# A minibinder interface on an antibiotic acetyltransferase

The target was an antibiotic acetyltransferase from Roseburia inulinivorans, possibly a single domain of the protein. The site comprised strands and loops near its N terminus, together with a tyrosine from a later helix.

Target sequence: MVEVGDFTYGVPQINFIGHKNAYISIGRFCSFANGVKLFAGGEHHKEYVSTYPFSMFFNGRYKVGTHAEAKGPIIIGNDVWFGADAKVMSGVTIGDGAIIGAGAVVAKNIPPYAIVAGNPAKIISFRFDDETIKRLLDIKWWNWDYSMLDKAVPYIQSSNMEGLFSLYGCYTN

The 80-residue minibinder faced this site with its second and third helices.

Starting sequence: MSLVEQLKEEGYSKKTLREVRRELLLKASKNPELADLVQQAGIAYNPLILRLEAKADEEAIEEAKQDFLQAVREVEEAEQ

The two are predicted to dock like this:
Amino acid sequence: MVEVGDFTYGVPQINFIGHKNAYISIGRFCSFANGVKLFAGGEHHKEYVSTYPFSMFFNGRYKVGTHAEAKGPIIIGNDVWFGADAKVMSGVTIGDGAIIGAGAVVAKNIPPYAIVAGNPAKIISFRFDDETIKRLLDIKWWNWDYSMLDKAVPYIQSSNMEGLFSLYGCYTN
Amino acid sequence: MSLVEQLKEEGYSKKTLREVRRELLLKASKNPELADLVQQAGIAYNPLILRLEAKADEEAIEEAKQDFLQAVREVEEAEQ
Repeated sequence: MVEVGDFTYGVPQINFIGHKNAYISIGRFCSFANGVKLFAGGEHHKEYVSTYPFSMFFNGRYKVGTHAEAKGPIIIGNDVWFGADAKVMSGVTIGDGAIIGAGAVVAKNIPPYAIVAGNPAKIISFRFDDETIKRLLDIKWWNWDYSMLDKAVPYIQSSNMEGLFSLYGCYTN
Repeated sequence: MSLVEQLKEEGYSKKTLREVRRELLLKASKNPELADLVQQAGIAYNPLILRLEAKADEEAIEEAKQDFLQAVREVEEAEQ
């Protein structure tokens, strides 16, 4: 199963989606550069004596254990940007607003608004301070309807956080 | 049933559009040669969703429907 939120663009390569428990969820307003790969499954058992999937081969001769499958779903939040050739392993959750650097190999969960790079991917910074991140996660602008988004775009596509928060998110009551 | 036929029979509801978009991504994953055409369908998808949510005039919505339909058709024609 693959689910993709509106306004997300780009064409990630989805591998092993047919494996048992393979599932991908992608939020709204995500950006996928070329060459991004999502590995929905294909995980061998590192805890078995061998990683070789004997039960997949030999014409059904061996029926013990399980072969390659998903470790869990890939869950990608909203407003996530993937640089060229980034890769995501099964069982990974990527938080809202994260940036996945070009060529990064993401094998662990990524918190919201983190910037990550490398193989394996590591957090190199956060886009904003903790208070700003908390506020963005509270207002969840990516879920706003068109009338709200239309008025907000001049702030969303800018660095003007105070303007954005003054529009709707300054007071919650 | 083809995605073009699905759009013609079921119309352009959000449910149908999400199903079609999901299937386009899966086609590109099975046949990487389709990736450029699927990207074009994705480019056409966003204006359609925007115009539907904005309740644009009927002509603008119909234009976006035809652009998306044509992009989906090109994916399926390349598939055979």

Nothing was measured in the laboratory; every structure and outcome was computed. Each candidate was compared with the parent sequence, the best design at that point. Residues belong to the binder unless marked as the target's.

## The two ends of the interface

The first candidate carried A28N+S29I+P32T. S29 had hydrogen-bonded to target Q13 and I14, while A28 and P32 grazed target Q13. Introduced into this binder, the edits were a large setback for predicted binding. No reliable complex emerged. Isoleucine lacks a hydroxyl and may have crowded the target strand.

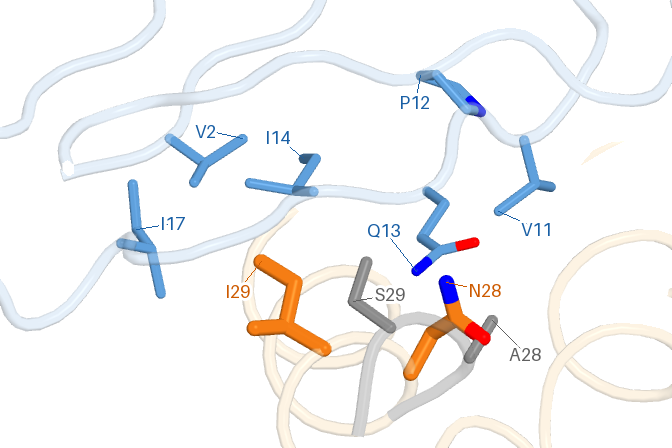
S29I and A28N near target Q13, I14 and I17, with old side chains gray, new ones orange and target residues blue. The close-ups each come from a single predicted structure, whose polar contacts are dashed; only those that persist from model to model count as bonds in the text.

In A28D+V38A+A54E, A28 and V38 had lain beside target V11, and A54 against target Y146. With these edits came a prediction of much looser binding. The binder could not be placed with confidence; two carboxylates near largely nonpolar contacts, and a shortened V38, were plausible causes.

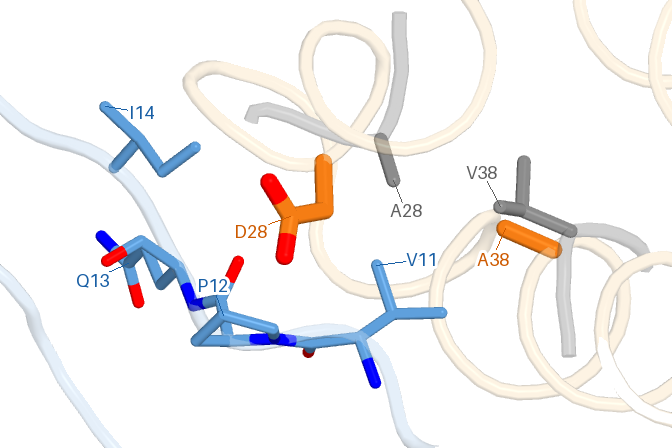
A28D and V38A near target V11, P12 and Q13.

R22M+N46W+A54M altered residues that had touched target M1 and V2, target F7 and target Y146, respectively. Were it adopted, the target was expected to be held far more weakly. The arrangement was uncertain, but tryptophan and methionine may have been too bulky at positions 46 and 54.

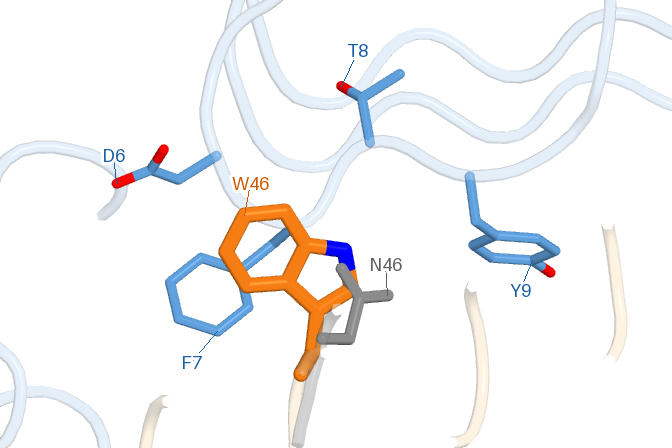
N46W near target D6, F7 and Y9.

## Around target V11 and D6

In D36S+Q39F+E53D, D36 had lacked a stable partner, Q39 had rested on target V11, and E53 had sat near the similarly charged target D6. The prediction was that this candidate might well bind more tightly, and it became the parent sequence. F39 covered target Y9, G10 and V11, while S36 stayed free and D53 remained near target D6. Elsewhere, K14 gained a salt bridge to target D6 and L26 left target I17. The ring's broader packing probably helped, although it was not tested alone.

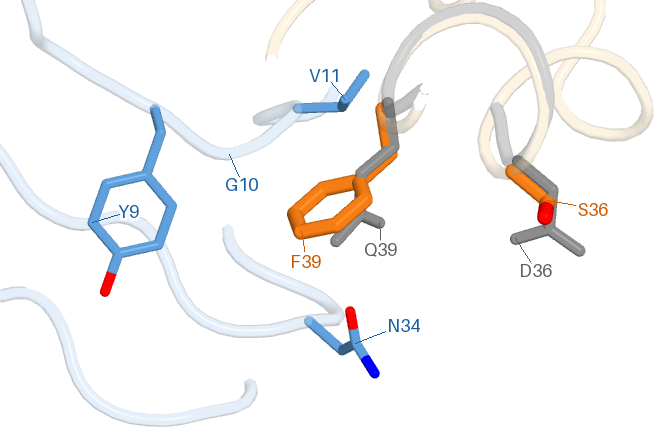
Q39F and D36S with target Y9, G10 and V11.

L25I+V38A+D53E changed two residues lying on target V11, with L25 also reaching target V4, and the acid near target D6. In this binder, the combination was a major setback for modelled binding. I25 shifted to target I14, A38 and E53 kept their neighbours, and F39 lost target V11. Branching closer to the backbone at position 25 may have rearranged this hydrophobic cluster.

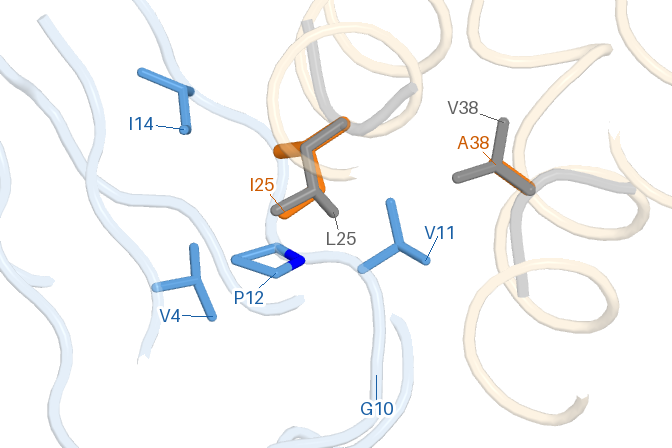
L25I and V38A near target V4, V11 and I14.

Before R21Y+Y45F+A54E, R21 had hydrogen-bonded to the backbone of target G5 and T8, Y45 had done so to target D6, and A54 had met target Y146. Introducing the edits gave far looser computed binding. No dependable pose was found, possibly because both the guanidinium and the Y45 hydroxyl were gone.

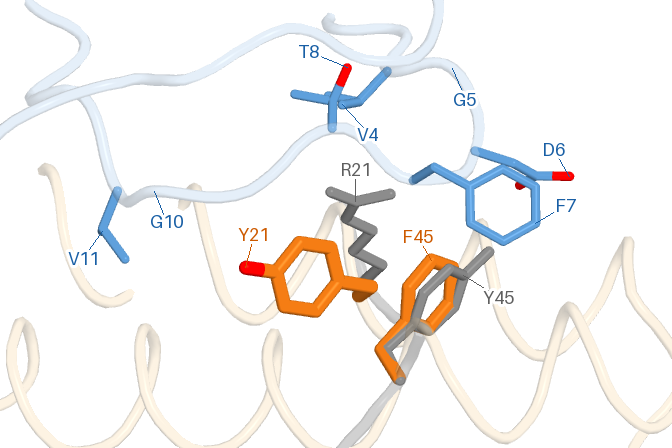
R21Y and Y45F, laid onto the parent sequence's pose, near target G5, D6 and T8.

L25I+F39L+N46E replaced two partners of target V11 and one of target F7. With it, the target was predicted to be held much more weakly. The contacts could not be resolved. Losing the ring, or adding an acid near target D6, may have compounded any cost of I25.

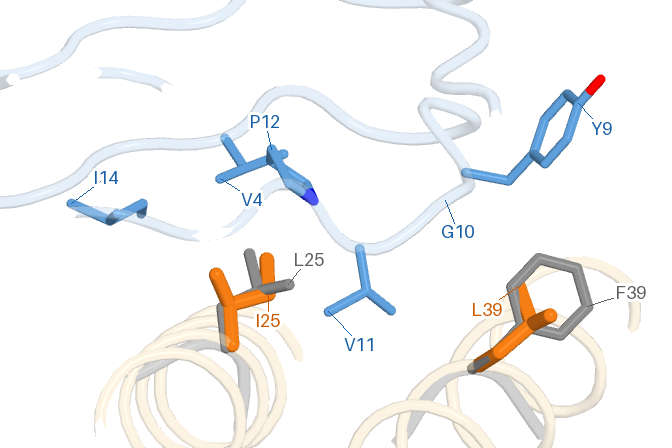
F39L and L25I near target V4, Y9 and V11.

In L25I+D53Q+A54L, the old residues had adjoined target V4 and V11, target D6 and target Y146, respectively. This candidate appeared likely, by computation, to bind far less tightly than the parent sequence. I25 kept only target V4, Q53 and L54 both touched target Y146, and the K14 salt bridge disappeared. Any relief of charge repulsion was apparently outweighed.

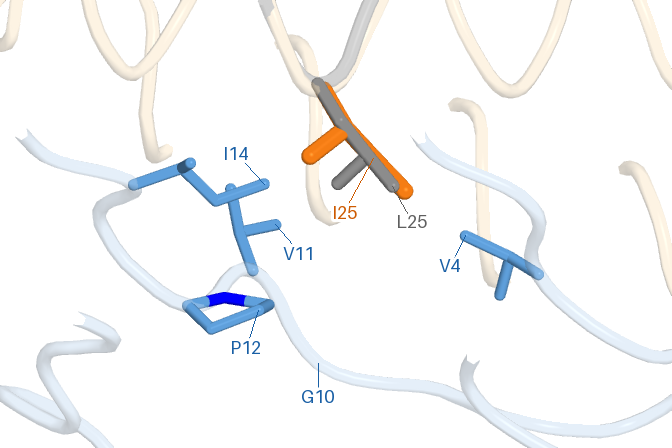
L25I near target V4, V11 and I14.

R22M+D53Y+A54V edited the same two helix 3 positions, plus the arginine on target M1 and V2. It was a severe setback for predicted binding. Y53 hydrogen-bonded to target D6 and joined V54 on target Y146, but M22 retained only target V2, and K14 again lost its salt bridge. Added bulk near target Y146 may have shifted the binder.

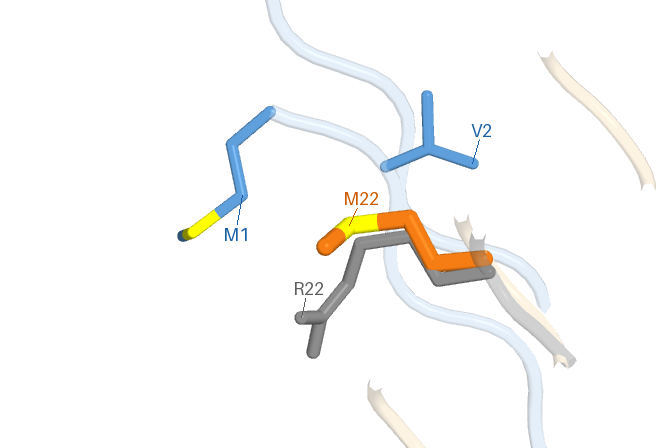
R22M beside target M1 and V2.

## The periphery and the patch at target F7

In E19K+K30A+A35N, only A35 had reached the target, brushing its V11. Once the edits were introduced, the prediction showed tighter binding, and this candidate became the parent sequence. N35 still only brushed target V11, and K19 and A30 had no lasting partners. The contacts did not explain the gain.

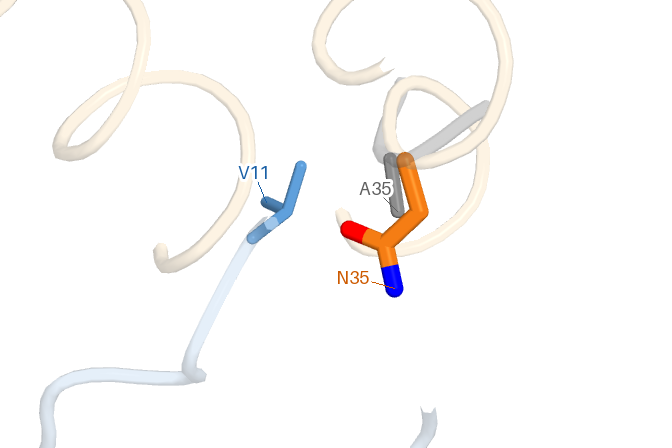
A35N beside target V11.

S13G+Y45F+L50D changed a noncontacting loop residue, the hydrogen-bond partner of target D6, and a leucine against target F7 and Y146. Were it adopted, the target was expected to be held more weakly. F45 merely grazed target D6, and D50 kept target F7 but lost target Y146. Either loss could have contributed.

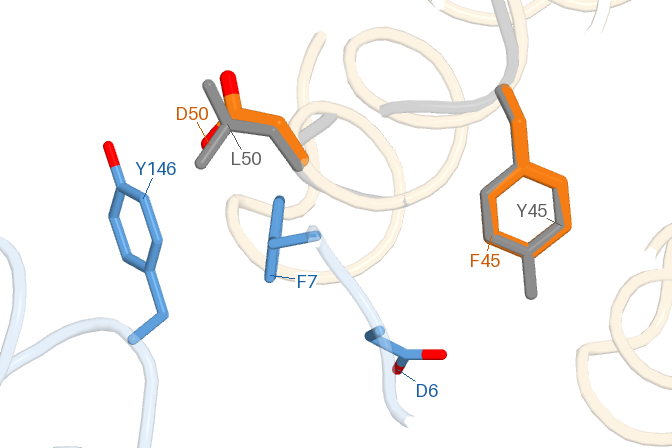
L50D and Y45F near target D6, F7 and Y146.

Q6I+E9K+E79D affected residues in helices 1 and 4 without persistent target contacts. As modelled, this candidate might well bind about as tightly as the parent sequence, which was retained. The new residues also stayed clear of the target, which probably explained the tolerance.

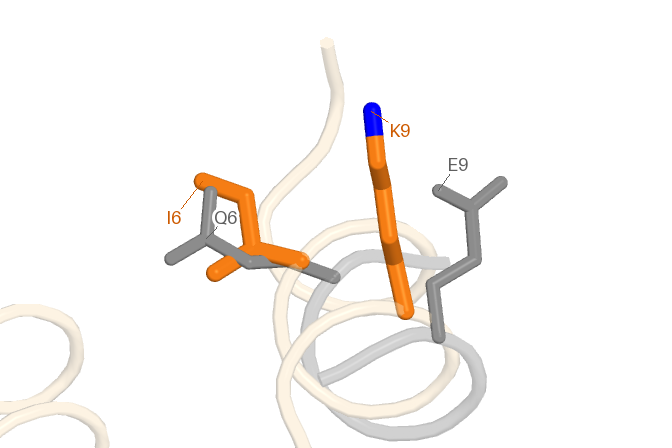
Q6I and E9K, with no target residue close enough to draw.

In S13G+L50D+E76D, only L50 had engaged the target, at its F7 and Y146. These edits were a setback for computed binding. D50 again touched only target F7. D53 no longer lay close to target D6, but this apparently did not compensate.

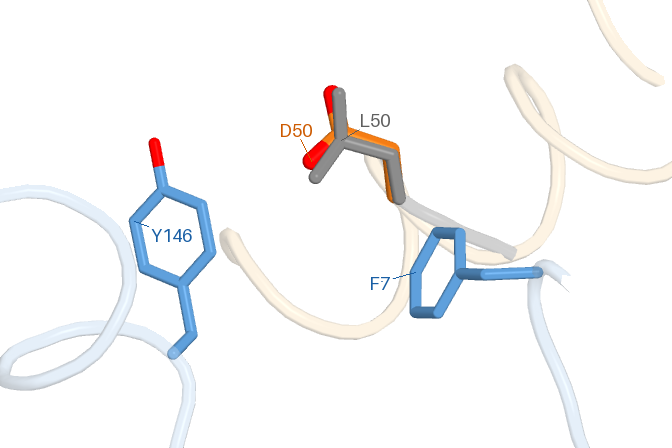
L50D near target F7 and Y146.

K8E+Q40E+L50D replaced that leucine alongside two other noncontacting residues. Looser binding was predicted. Contact between position 50 and target Y146 was lost once more. As the only edit shared by three similarly weakened candidates, L50D was the likely cause: a short, charged side chain suits an aromatic patch poorly.

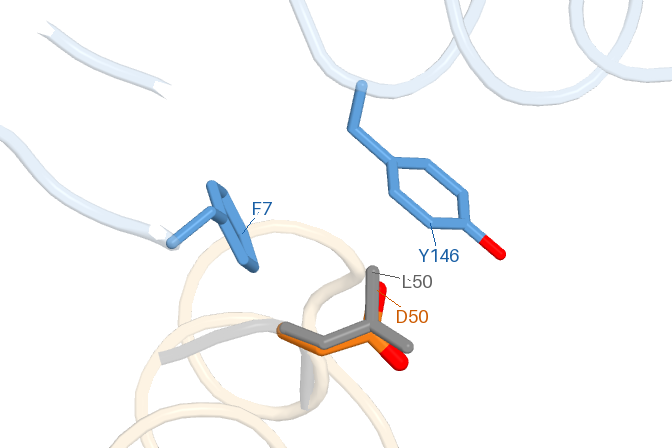
L50D with target F7 and Y146.

## The target loop from T8 to V11

In V38L+F39M+A54E, V38 had met target V11, F39 had spanned target Y9 to V11, and A54 had touched target Y146. With these edits, the target was modelled as held far more weakly. L38 kept target V11, M39 missed target Y9, and L25 moved from target V11 to P12. A new hydrogen bond from E54 to target Y146 seemingly could not offset the disturbed packing.

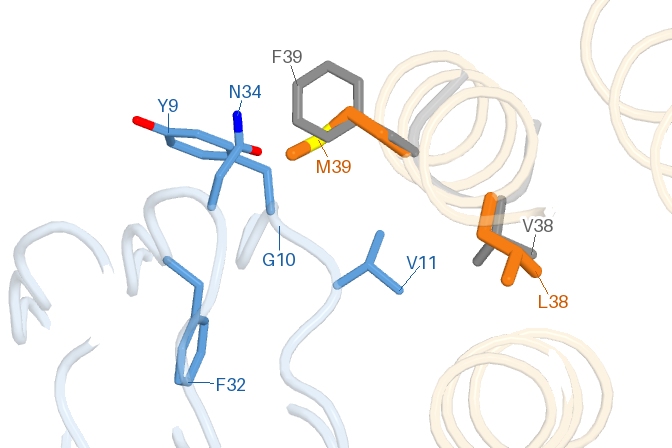
F39M and V38L near target Y9, G10 and V11.

S13T+R21N+F39Q altered the free loop serine, the arginine bonded to the backbone of target T8, and the ring over target Y9 to V11. This candidate was expected to bind much less tightly than the parent sequence. N21, presumably too short, made no stable contact. Q39 hydrogen-bonded to target N34 but packed only against target V11, and N46 lost a hydrogen bond to the backbone of target F7.

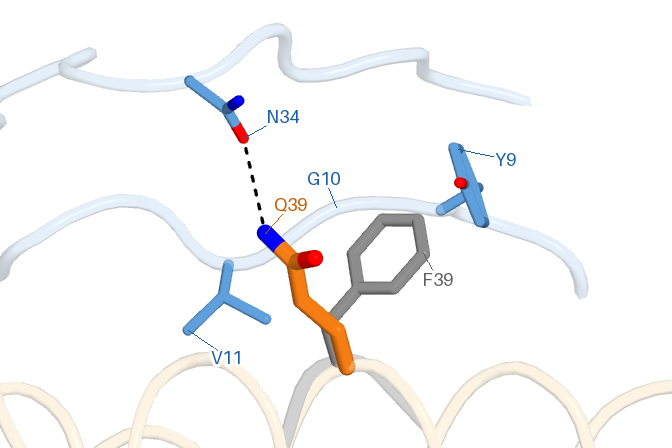
F39Q near target Y9, V11 and N34.

## The whole interface

The best design carried D36S+Q39F+E53D and E19K+K30A+A35N. Its interface was modelled with confidence, and its predicted binding was far better than at the start.

Final sequence: MSLVEQLKEEGYSKKTLRKVRRELLLKASANPELNSLVFQAGIAYNPLILRLDAKADEEAIEEAKQDFLQAVREVEEAEQ

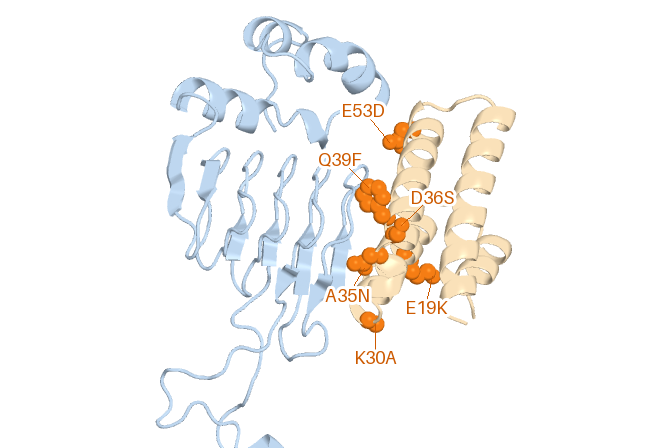
The final complex, with the target pale blue, the binder pale orange and side chains that differ from the start as orange spheres.

The predictions favored a hydrophobic cluster around target V11: leucine at 25, valine at 38, and phenylalanine at 39 extending across target Y9 and G10. A second patch placed N46, I49 and L50 on target F7, with L50 and a small A54 on target Y146. Polar contacts surrounded these patches. K14 and R18 formed salt bridges with target D6, as R22 did with target E3; Y45 hydrogen-bonded to target D6; and R21, S29 and N46 bonded to the target backbone.

The predictions disfavored candidates with isoleucine at 25, aspartate at 50, a larger residue at 54, or replacements of R21, R22, V38, F39 or Y45. Because edits always came in groups, these preferences remained inferences. Peripheral positions offered more room for change, provided both hydrophobic patches and their polar anchors were preserved.